The target is a UBX domain-containing protein from Neoptera.

Target sequence: MWSFETGVAETPTYFSLLLRVELNFNQTLRQQQDQAYLESLRADQEKERRRCEERERREGEARQQREKELEEQYHREEIQRQKIEYQKRIPDEPPSDHPEAVQIVIKLPNGMRLERRFLQSHSLEAVFYYVFCHPASPDTFEIATNFPKRVLNCAPQEGSHIQSLKEAGLRCREVLFVYDLEA

Starting binder: GPSPSSPALIYIAYRLVRRLSKKKKSRKLRARLYAYIRRYRKKGGEEAARLLRRFVRRVLREAA

All structures and binding effects here are model predictions, and experiments might show something different.

The first round makes the replacement Tyr34Asn in the binder's second helix, where the tyrosine lies against the target's Glu71 and Tyr74. This yields a binder predicted to grip the target less firmly than the starting design. Asn34 finds no steady partner, and the binder's Arg27 stops packing against target Glu67. Asparagine is probably too short to cover the same surface.

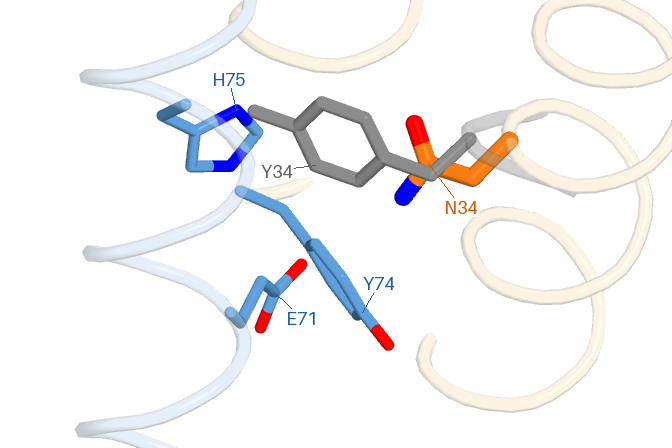
Tyr34Asn, with the old side chain gray, the new one orange, and target Glu71, Tyr74 and His75 blue. Only one of the repeated predictions is pictured each time, with dashes for its possible hydrogen bonds; the discussion ignores those that don't recur across predictions.

Round two tries Tyr11Phe in the binder's first helix, at a ring nestled against target Phe128, Ala155 and Pro156. The variant is modelled to bind about as tightly as the starting design, which remains the current lead. Phe11 touches target Tyr86, Phe128, Phe132 and Pro156, while neighbouring contacts reshuffle. In this setting, the ring alone seems sufficient for that largely hydrophobic patch.

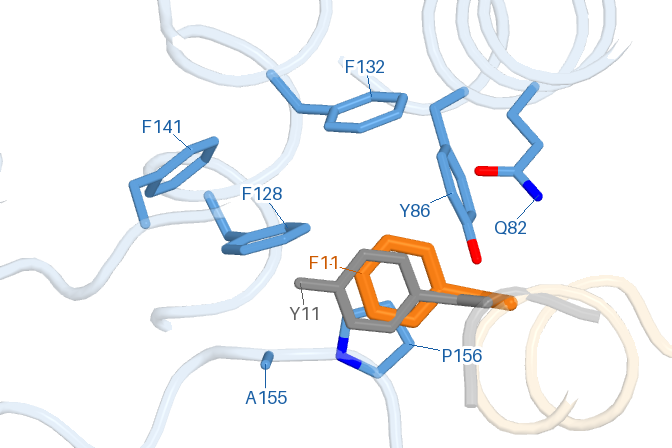
Tyr11Phe among target Tyr86, Phe128, Phe132 and Pro156.

Arg18Glu changes a first-helix arginine that rests on target His75 and Thr140 and forms a salt bridge with Glu182. From what the model says, it likely diminishes binding greatly. No reliable bound arrangement emerges, plausibly because the charge reversal turns attraction to an acidic surface into repulsion.

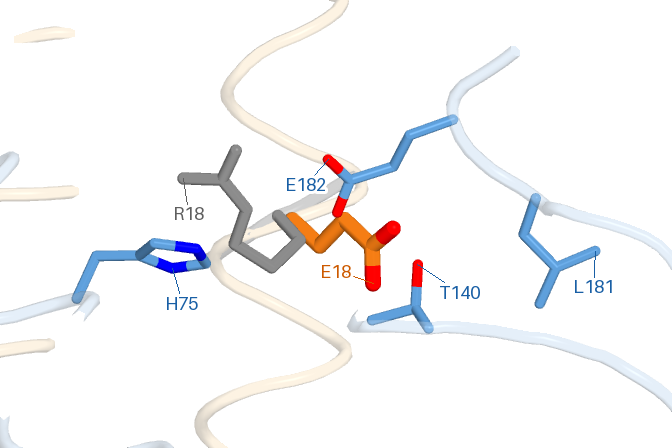
Arg18Glu overlaid on the earlier pose, near target His75, Thr140 and Glu182.

Next comes Tyr11Trp/Arg27Asn/Arg41Ile. The binder's Tyr11 occupies the hydrophobic patch, while Arg27 and Arg41, on its second helix, pair with target Glu67 and Glu78 respectively. As I read the prediction, this is a large loss for binding. The binder cannot be placed with confidence. An oversized ring or the removal of salt bridges could be responsible, but the effects cannot be separated.

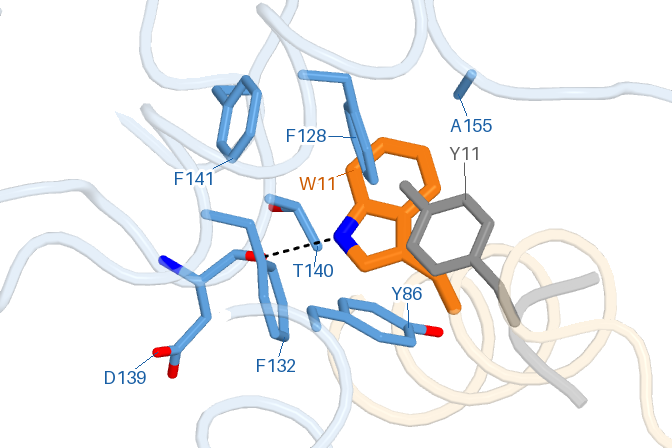
Tyr11Trp beside target Tyr86, Phe128, Phe132 and Phe141.

Arg30Tyr replaces a second-helix arginine salt-bridged to target Glu71. With this change, the current lead is expected to remain much the better binder. Tyr30 still leans on Glu71 but cannot pair with its charge. New contacts from binder Pro7 to target Tyr86 and binder Ile10 to target Gln82 do not compensate, suggesting that the charge matters here.

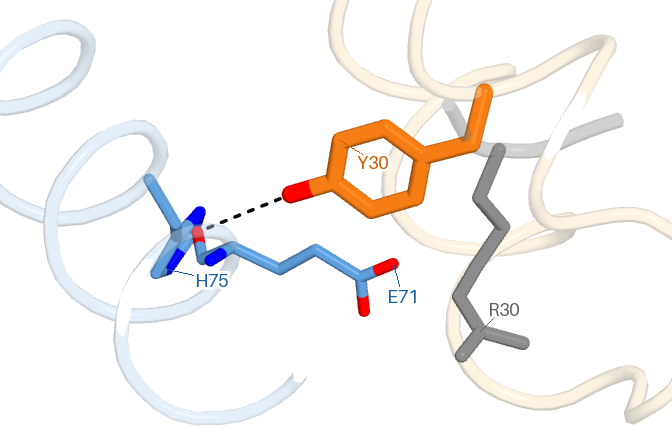
Arg30Tyr with target Glu71 and His75.

Arg18Pro returns to the binder arginine that meets target His75, Thr140 and Glu182. It yields a far weaker predicted grip than the current lead's. Pro18 keeps only a packing contact with Glu182, and the salt bridge from binder Arg27 to target Glu67 also goes. As with glutamate, losing the long cationic side chain probably hurts, and proline may distort the helix besides.

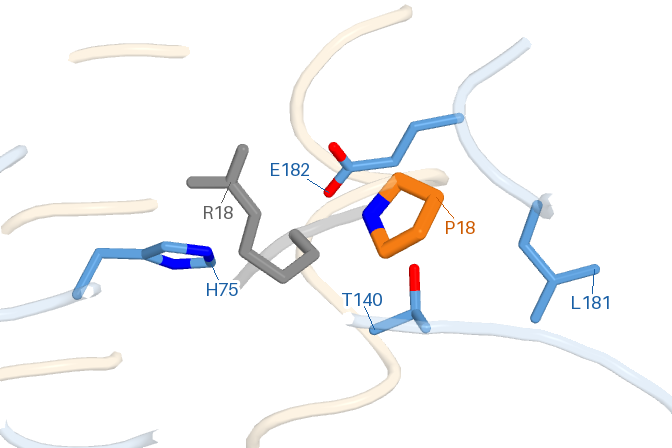
Arg18Pro near target His75, Thr140 and Glu182.

In Val17Ile/Lys22His/Arg41Tyr, the first-helix valine only grazes target Glu71 and the lysine touches target Glu182, while the arginine pairs with target Glu78 beside Arg81. The variant is computed to bind far less tightly than the current lead. It has no dependable pose to inspect, though removing positive charges that face glutamates is a plausible cause.

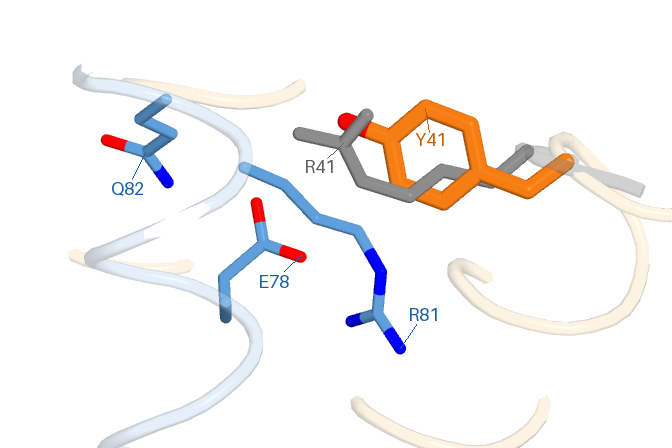
Arg41Tyr overlaid on the earlier pose, with target Glu78, Arg81 and Gln82.

Tyr11Met puts a flexible side chain in place of the binder ring that contacts target Phe128, Ala155 and Pro156. According to the model, it likely weakens binding severely. No convincing complex forms. Since phenylalanine is tolerated in this same background, I infer that the patch needs a suitably sized flat ring as well as hydrophobicity.

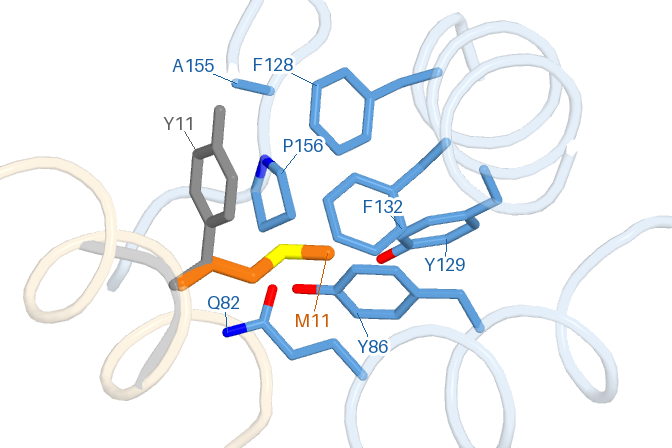
Tyr11Met overlaid on the earlier pose, among target Tyr86, Phe128, Phe132 and Pro156.

Arg18His/Arg38Tyr/Arg41Thr alters the binder arginines paired with target Glu182 and Glu78, along with second-helix Arg38, which lies against target Tyr74. I read the computed result as a heavy loss for binding. The binder's placement becomes uncertain. That fits the earlier sensitivity of position 18, although no single replacement can be blamed.

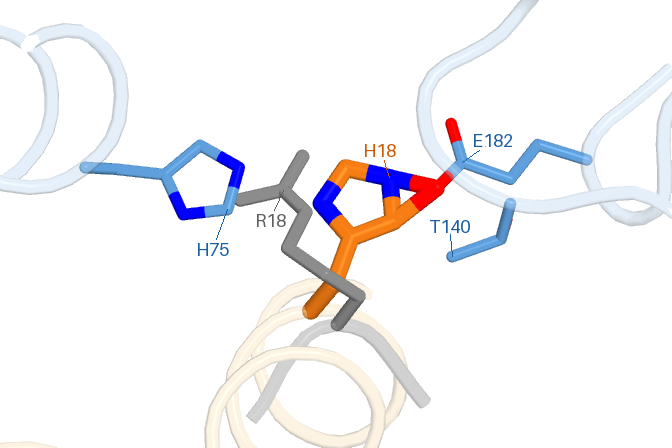
Arg18His beside target His75, Thr140 and Glu182.

Round ten tries Lys43Glu, at a second-helix position with no lasting target contact. With this replacement, the current lead is predicted to be outperformed, so the variant takes its place. Glu43 makes no steady contact either, while binder Tyr14 gains packing against target Thr140 and loses its hydrogen bond to His75. These contacts do not explain the gain.

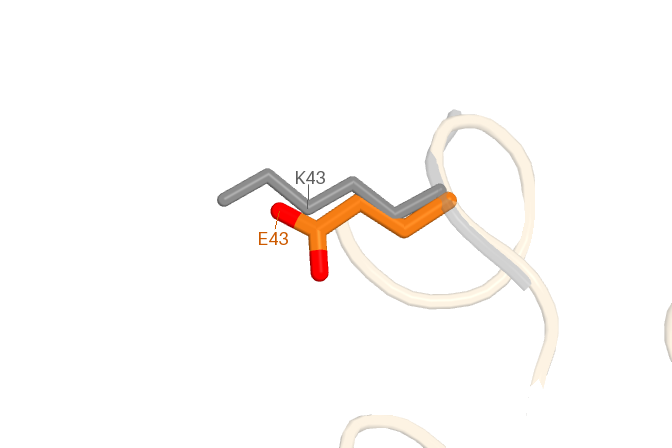
Lys43Glu, with no target residue near enough to draw.

On that background comes Tyr14Leu/Arg15Gln/Ala31Arg. In the binder's first helix, Tyr14 touches target His75, Ile79, Gln82 and Thr140 and hydrogen-bonds to the Asp139 backbone. Binder Arg15 touches target Thr140, and second-helix Ala31 has no steady partner. The combination yields a firmer predicted grip and becomes the current lead, retaining Glu43.

Leu14 sits against target His75 and Glu78, Gln15 keeps the Thr140 contact, and Arg31 stays unengaged. Binder Pro7 gains a backbone hydrogen bond to target Tyr86, and binder Ile10 and Tyr11 reach target Gln82 and Phe132 respectively, though some other contacts disappear. The first helix may settle more favorably, but the credit belongs to the set.

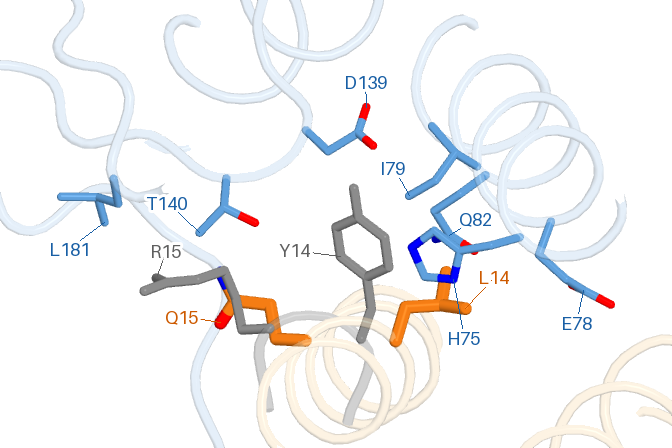
Tyr14Leu/Arg15Gln with target His75, Glu78, Asp139 and Thr140.

Pro7Ala changes a proline early in the binder's first helix that rests against target Tyr86 and Arg89 and makes that backbone hydrogen bond. The variant is predicted to bind less tightly than the current lead. Ala7 preserves the hydrogen bond but loses the packing, so the proline ring itself probably contributes. A new salt bridge from binder Arg57 to target Glu158 does not make up the difference.

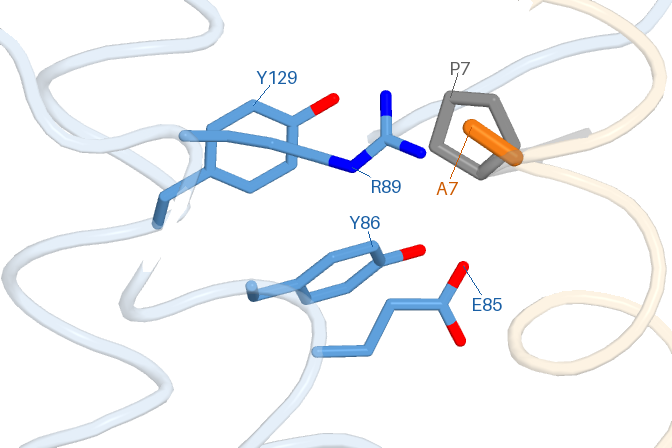
Pro7Ala near target Glu85, Tyr86 and Arg89.

Pro2Leu/Pro7Ala/Ile12Arg combines the same replacement with changes at binder Pro2, a loop residue without steady target contact, and first-helix Ile12, which brushes target Pro156 and Glu158. The model suggests that this sharply diminishes binding. It offers no trustworthy pose, so contacts cannot explain why the penalty exceeds that of Pro7Ala alone.

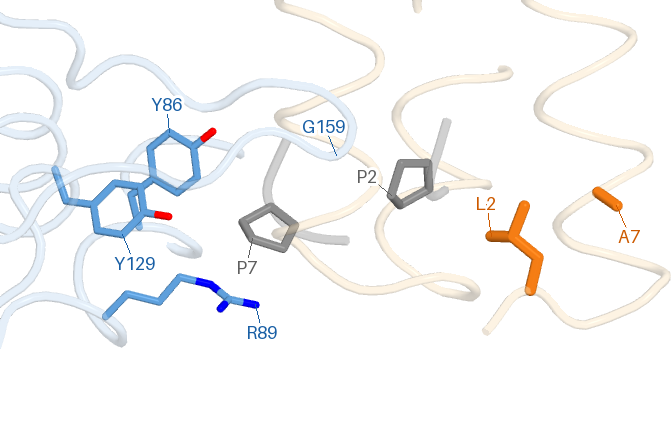
Pro2Leu/Pro7Ala overlaid on the earlier pose, with target Tyr86, Arg89, Tyr129 and Gly159.

Tyr11Phe is now tried on the current lead, whose tyrosine contacts target Tyr86, Phe128, Phe132 and Pro156. The way I see the prediction, it is a large loss for binding. Phe11 keeps all those partners, but binder Ala8 loses target Gln157, and binder Arg41 loses its hydrogen bond to the target's Glu78 backbone and sits near the like-charged Arg81. These shifts do not clearly explain so large an effect. Evidently a replacement that is neutral in one background can be costly in another.

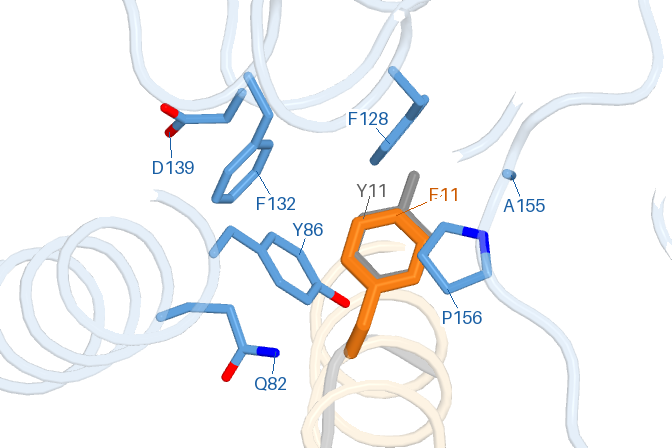
Tyr11Phe surrounded by target Tyr86, Phe128, Phe132 and Pro156.

Arg27Met replaces the second-helix arginine that forms a salt bridge with target Glu67. If it goes ahead, the current lead is expected to remain the better binder. Met27 only skims target Glu67 and Glu71, while binder Leu14 and Tyr34 lose their packing against target His75 and Glu71 respectively. Length without charge seems insufficient to hold this end of the helix.

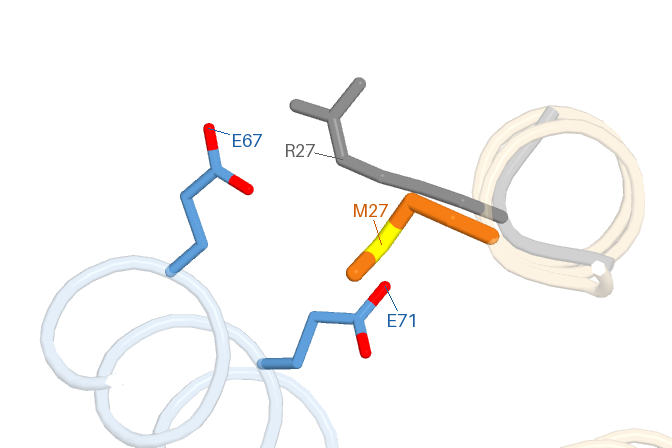
Arg27Met beside target Glu67 and Glu71.

The best design overall is the one from round eleven, carrying Tyr14Leu/Arg15Gln/Ala31Arg/Lys43Glu. It is predicted to bind better than the starting design, with a confidently modelled interface.

Final binder: GPSPSSPALIYIALQLVRRLSKKKKSRKLRRRLYAYIRRYRKEGGEEAARLLRRFVRRVLREAA

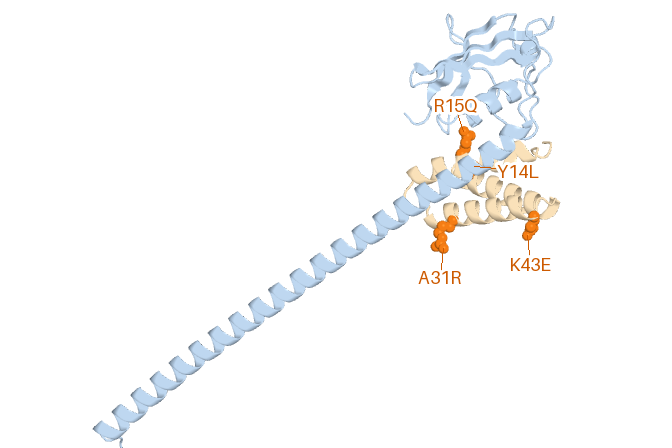
The whole final complex, with the target pale blue, the binder pale orange, and side chains that differ from the start as orange spheres.

Against this target, the predictions favor a binder that combines ring packing with well-placed positive charge. On the first helix, they prefer Pro7 against target Tyr86 and Arg89, and Tyr11 in the patch formed by target Tyr86, Phe128, Phe132 and Pro156. On the second, they prefer the broad ring of Tyr34 against target Glu71 and Tyr74. Binder arginines 18, 27, 30 and 41 pair in the final model with target Glu72, Glu67, Glu71 and Glu78 respectively, although Arg41 is never tested alone. Leu14, Gln15 and Arg31 are favored as a group, and Glu43 suggests that positive charge is not needed everywhere.

The predictions argue against neutralizing or reversing the paired arginines, putting proline at position 18, or shrinking the side chains at 7 and 34. They also favor keeping tyrosine at 11, where even phenylalanine is tolerated only in the starting background.